The binder covered a mostly helical surface in the C-terminal part of RNA polymerase sigma-70 factor (Family 1) from Parabacteroides, where hydrophobic side chains lie among charged ones. The starting design, a 64-residue minibinder, laid two helices against it.

Target sequence: MKNGAIISKDLINQLASGDQKAFRSFFDKAYPLIYRFTHYILPHQEDCREVVSEVFYKVWEQREKLPLINDLKAWLYIITRNEAYHYWKQKEKNHTFSINDLPIELAVDPAANDAGIIEEEMVGVYNQAISELPDRCKLIYLMVREEHLSYKEIAEILSISTGTVEQQMHIAIQKIIAIVRKSYPALGVNK

Starting design: MEFPRNLASMSLQEFAEAMVEVRREFREAGRRSGGSSEEEVEFRFLDFFLEQLLERIRLRRRRR

Modelled complex:
């Protein structure tokens, strides 16, 4: 399942030097990741487009430091989170900045276009279980499963403790398991 | 922990049966390391279970 775009060190060095073709290549590779993560936080497409534009502007603006960043992927998530929070705060005039205050919507349906009836029901139950998670649980769960981020990376990106990430994952997994087992008793691995 | 490579071809029942064996492996590994509570071992198993279930879903969708 390692289908993600690879952003090479050579590409980053070319981007840092101001190469506009390198920026276009970077944009094409990073856009799905940045858009997807933005959409977890901001449910409306127009809001996502505004935030994504600001993220890439900041990437270009800060291009010279990119080669010095040890974990560019984590850095991109942090920039995206910050822009999404700034956008949300300005739009809502909210003085509090917390992941618990953000509207989080399940934006990705990994099961879309499944043709099998039995597997389609399983996919539907799985997606329903995710949709029923509290927003912070849901975001953290998706960051683990869809973005393949470590608990330490998630803690850094969301500015929370690793203990909190662990707690939220425990909640998410228990809730999902309960729903899936109710619909599919054959998955009763609890024995 | 490694899972059989025929994940996409398994029936749901075969998947569930394989997961019973994996759960036992998690419990044995937890005993050998000596530092993990039963609750932590169970959490790691359930985490792995859901990861494999999602991967099975994705692989079966690609076979179409």

Every structure and effect on binding described here is a computed estimate, plausible but unmeasured. Swapped residues always belong to the binder, and the partners they touch belong to the target.

The first variant was Ile57→Thr/Arg62→Leu, both in helix 2. Ile57 had rested against the target's Val123 and Tyr126, while Arg62 had no regular partner. With this pair, predicted binding suffered badly, and no reliable pose emerged. A smaller, polar threonine may have covered that hydrophobic patch poorly, though the two swaps were not separated.

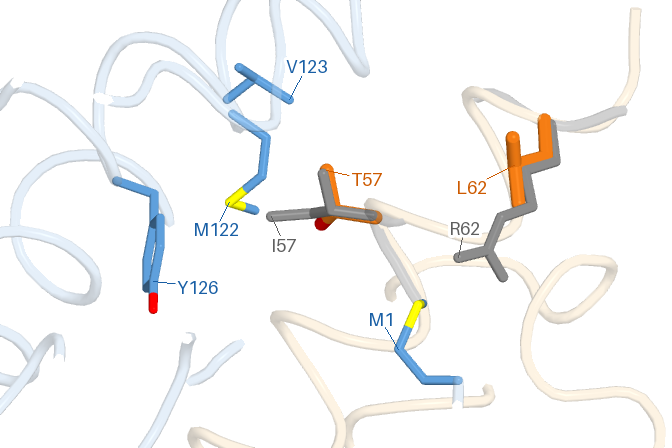
Ile57→Thr/Arg62→Leu overlaid on the earlier pose near Met122, Val123 and Tyr126, with old side chains gray, new ones orange and target residues blue. In every panel, a dashed line is a polar contact in that particular model; the description keeps to bonds found in a majority of the models.

Arg23→Phe changed a helix 1 residue that hydrogen-bonded to the backbone of the target's Val189 and lay against Val189 and Asn190. The swap likely disfavored complex formation strongly. The binder could not be placed with confidence, perhaps because a phenyl ring cannot donate that hydrogen bond.

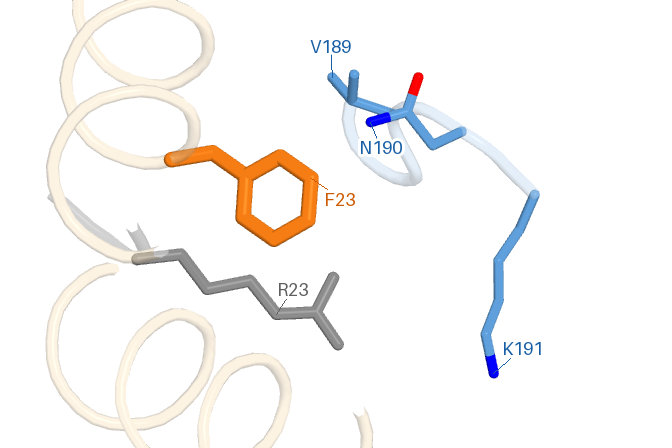
Arg23→Phe beside the target's Val189, Asn190 and Lys191.

Arg23→Leu put an aliphatic side chain at the same loop contact. Following it, the binder was expected to bind far less tightly than the current lead. Its position was again uncertain, suggesting that the missing polar tip mattered more than the ring's shape.

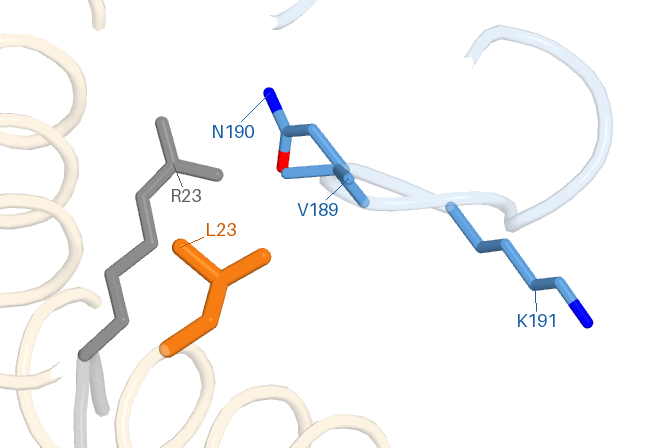
Arg23→Leu beside the target's Val189, Asn190 and Lys191.

Phe15→Tyr/Arg58→Ala altered a helix 1 ring that grazed the target's Leu187 and a helix 2 arginine salt-bridged to Glu146. Predicted binding was essentially unaffected, and the current lead stayed. Tyr15 settled against Leu187, Ala58 had no partner, and the pose shifted. The binder gained packing on Val123 but lost some contacts with Arg145 and a salt bridge to Glu119, so gains and losses may have cancelled.

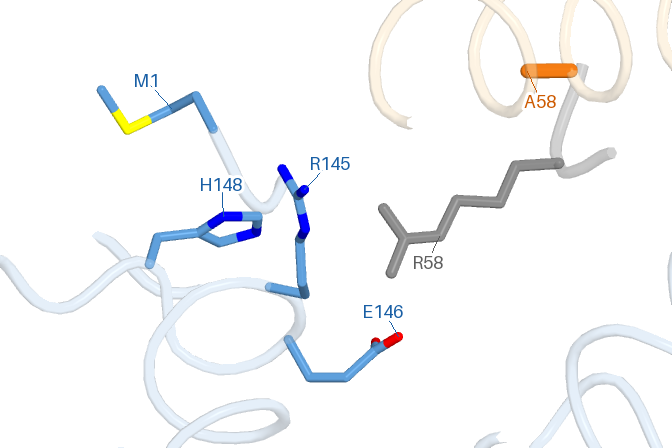
Arg58→Ala near the target's Arg145, Glu146 and His148.

Leu12→Ile, in helix 1, replaced a side chain nestled against the target's Met122 and Leu187. It likely left complex formation unchanged and was not kept. Isoleucine reached the same two residues, as suits a side chain of equal size and similar hydrophobicity.

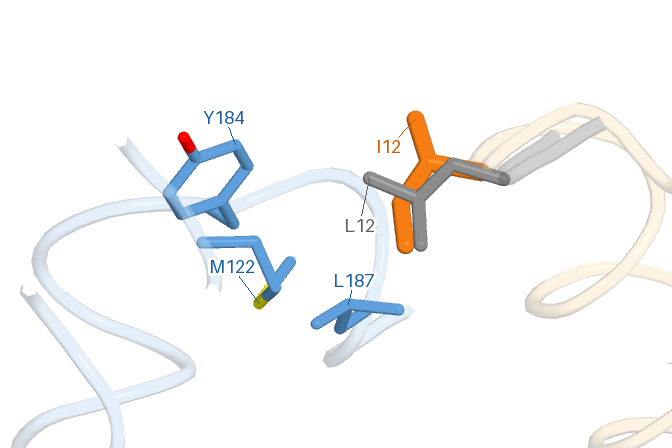
Leu12→Ile with the target's Met122, Tyr184 and Leu187.

Leu12→Glu brought a charge to that same contact with Met122 and Leu187. The binder was then predicted to bind more tightly, and this variant became the current lead. Glu12 gave up the leucine's contacts and hydrogen-bonded to the target's Tyr184. The binder's Phe15 now met Tyr184, its Val20 met Leu187, and its Arg23 bonded to the Leu187 backbone, although a salt bridge to Glu119 was lost. A carboxylate is a good partner for a tyrosine hydroxyl and may have helped seat the helix.

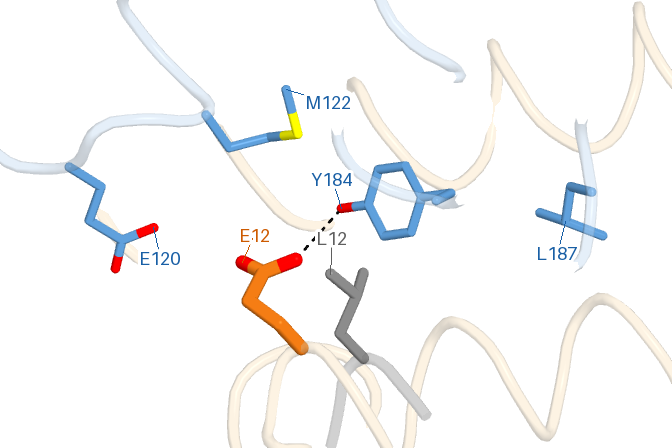
Leu12→Glu with the target's Glu120, Met122, Tyr184 and Leu187.

Arg23→Met was made on this new lead, where the arginine lay against the target's Leu187 and hydrogen-bonded to the backbone of Ala186 and Leu187. Modelled binding suffered severely, with no dependable pose. Methionine is long and flexible but, like phenylalanine and leucine, has no side-chain donor, which pointed again to the backbone bonds.

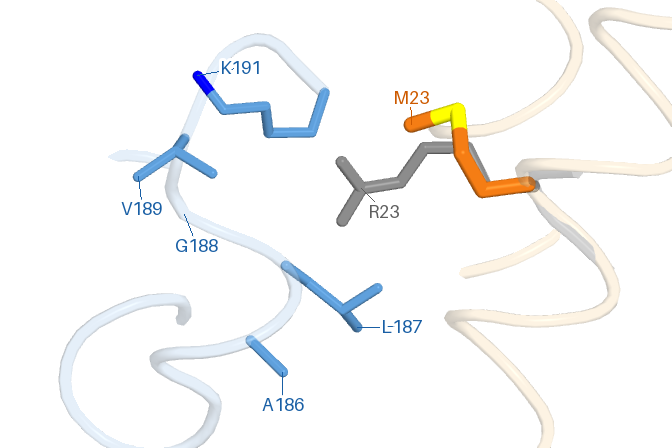
Arg23→Met overlaid on the earlier pose, along the target's Ala186 to Val189 and Lys191.

Glu12→Pro replaced the helix 1 partner of the target's Tyr184. It likely weighed heavily against complex formation, and the binder found no clear position. Leucine and isoleucine had been tolerated without that hydrogen bond, so proline's constraint on the backbone was probably part of the cost.

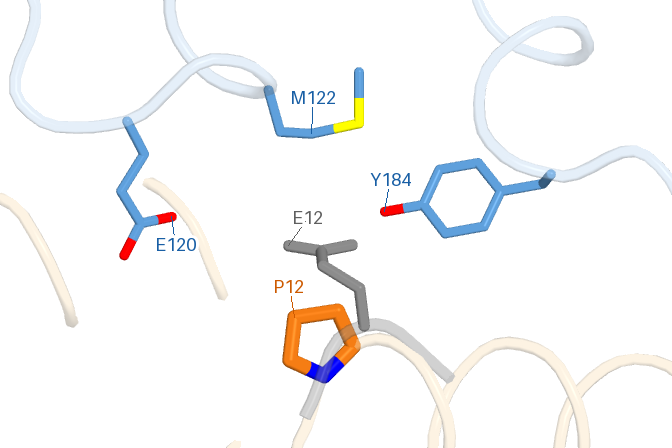
Glu12→Pro overlaid on the earlier pose, near the target's Glu120, Met122 and Tyr184.

Leu46→Glu changed a helix 2 residue that leaned on the target's Ile177. Following it, tighter binding was expected, and the swap was carried forward with Glu12. Glu46 still lay against Ile177 and added a hydrogen bond to Gln174 and a salt bridge to Arg181. Its methylene groups apparently preserved the packing while its carboxylate reached the polar rim of the patch.

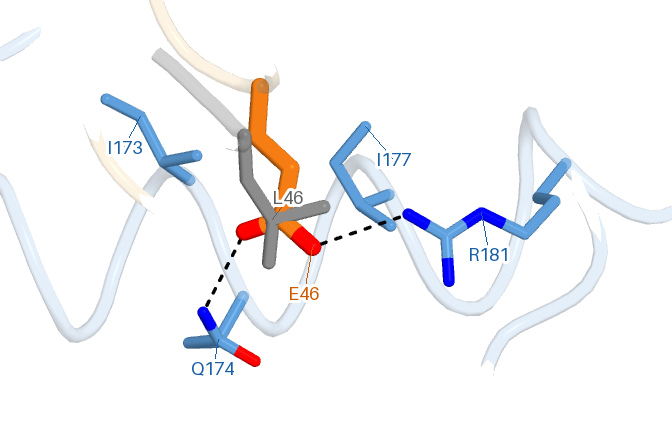
Leu46→Glu among the target's Ile173, Gln174, Ile177 and Arg181.

Ala16→Leu/Leu54→Ser involved both helices. Ala16, in helix 1, had touched the target's Tyr184, and Leu54, in helix 2, had covered Leu106, Tyr126 and Arg145. Predicted binding improved, and both swaps joined the current lead. Leu16 spanned Met122, Tyr184, Ala186 and Leu187, whereas Ser54 retained only Arg145. The pose shifted, bringing the binder's Glu12 to the Met122 backbone and near the like-charged Glu120, while its Phe15 left Tyr184. Leucine may have filled a hydrophobic hollow, but neither swap was tested alone.

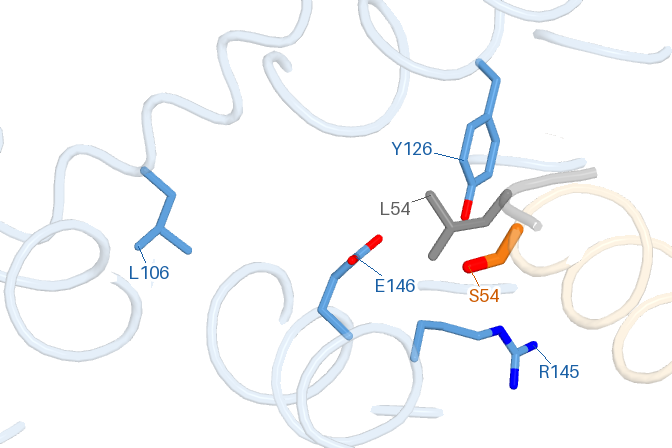
Leu54→Ser with the target's Leu106, Tyr126, Arg145 and Glu146.

Arg62→Tyr, near the end of helix 2, replaced a residue with no lasting target contact. It likely made little difference to complex formation and was dropped. Tyrosine found no partner either, and a new salt bridge from the binder's Arg64 to Glu119 brought no evident benefit.

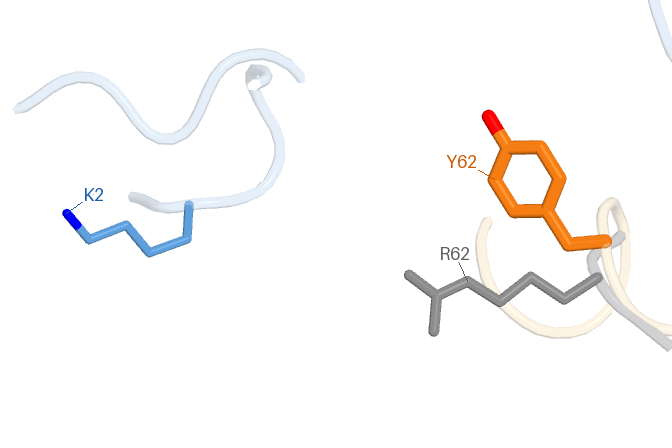
Arg62→Tyr with the target's Lys2.

Phe49→Arg/Ile57→Lys altered two helix 2 residues. Phe49 had sat on the target's Ile177, Val180 and Leu187, and Ile57 on Val123 and Tyr126. After these swaps, the binder was predicted to bind much less tightly and had no trustworthy pose. Burying charges against hydrophobic surfaces was the probable cost, though either swap could have been responsible.

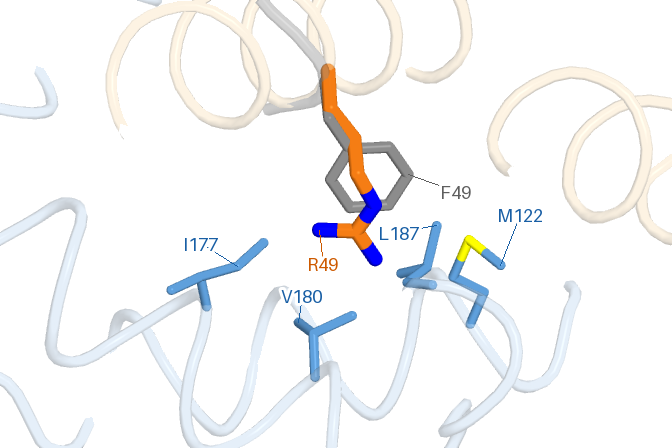
Phe49→Arg overlaid on the earlier pose, facing the target's Met122, Ile177, Val180 and Leu187.

Arg60→Tyr replaced a residue late in helix 2 that formed a salt bridge with the target's Glu120. Computed binding was about the same, so the current lead stood. Tyr60 only brushed Ile118, while the binder's Arg64 paired with Asp114 and its Arg23 bonded to the Gly188 backbone. The original bridge seemed dispensable, or else was compensated.

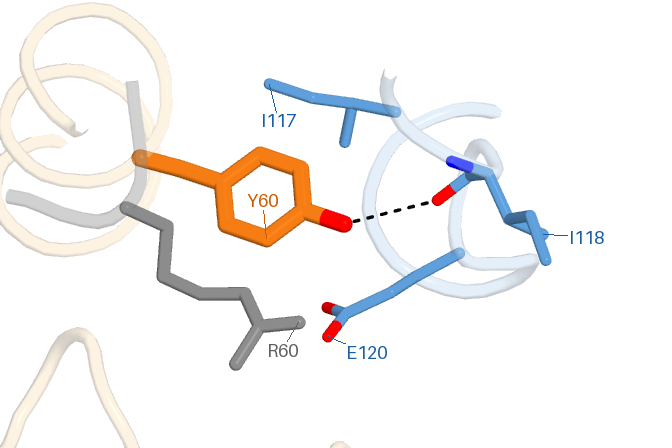
Arg60→Tyr near the target's Ile117, Ile118 and Glu120.

Arg5→Glu/Glu51→Ala combined a loop residue that had no steady partner with a helix 2 residue that skimmed the target's Arg145. The pair likely had little effect on complex formation and was not adopted. Glu5 stayed free and Ala51 remained marginal, suggesting that both positions were peripheral.

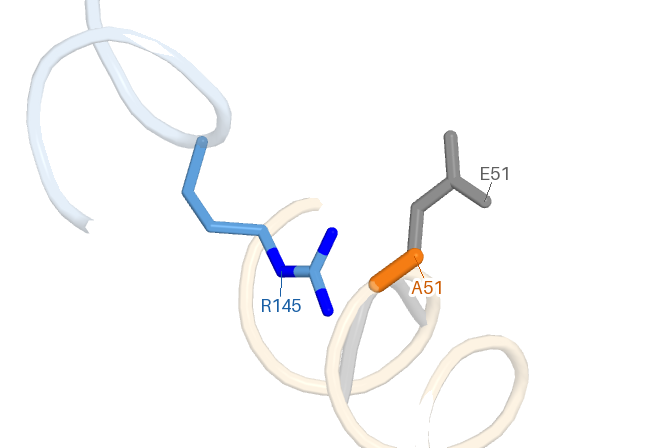
Glu51→Ala beside the target's Arg145.

Asn6→Asp changed another loop residue without a regular target contact. Following it, the binder was expected to bind about as tightly as the current lead, which was retained. Asp6 also engaged nothing, so its charge was presumably too distant to matter.

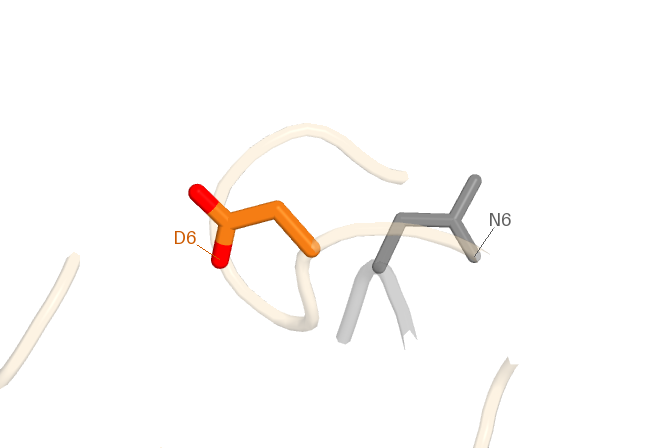
Asn6→Asp, with no target residue close enough to be drawn.

Phe15→Val/Leu50→Tyr changed a helix 1 ring resting on the target's Met122 and a helix 2 leucine set among Tyr126, Ile173, Ile176 and Ile177. Predicted binding fell sharply, and no convincing pose remained. Tyrosine may have crowded the leucine's pocket, or valine may have left a gap, and the pairing left that unresolved.

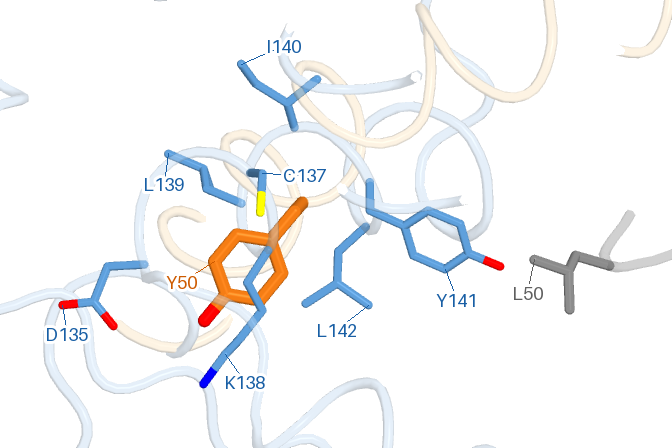
Leu50→Tyr overlaid on the earlier pose, with the target's Asp135 and Cys137 to Leu142.

The best design overall carried Leu12→Glu/Ala16→Leu/Leu46→Glu/Leu54→Ser. It was predicted to bind far better than the starting design, with a confidently modelled interface.

Final design: MEFPRNLASMSEQEFLEAMVEVRREFREAGRRSGGSSEEEVEFRFEDFFLEQLSERIRLRRRRR

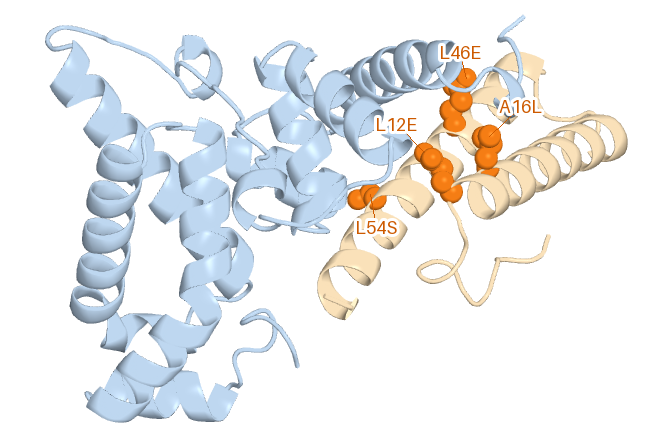
The final complex, with the target pale blue, the binder pale orange and side chains that differ from the start as orange spheres.

For this target, the predictions favor a hydrophobic center with well-placed polar groups around it. In helix 2, the binder's Phe49, Leu50, Leu53 and Ile57 covered the target's Met122, Val123, Tyr126, Ile173, Ile176, Ile177, Val180 and Leu187. In helix 1, Phe15, Leu16 and Val20 extended that cover from Met122 to the Tyr184–Leu187 stretch. Nonpolar side chains of about these sizes look preferable, although the evidence from swaps in this center came only from pairs.

At the rim, the predictions favor glutamate at binder position 12 for the target's Tyr184, glutamate at 46 for Arg181, and arginine at 23 for the backbone around Leu187. The binder's Asp47 also paired with Arg145 but was never varied. Binder positions 5, 6, 51, 58, 60 and 62 tolerated the neutral-outcome swaps described, and serine was accommodated at 54 alongside Leu16. The predictions argue against nonpolar residues at 23 and proline at 12 and, more tentatively, against charged or polar residues at 49 and 57 or a bulky ring at 50.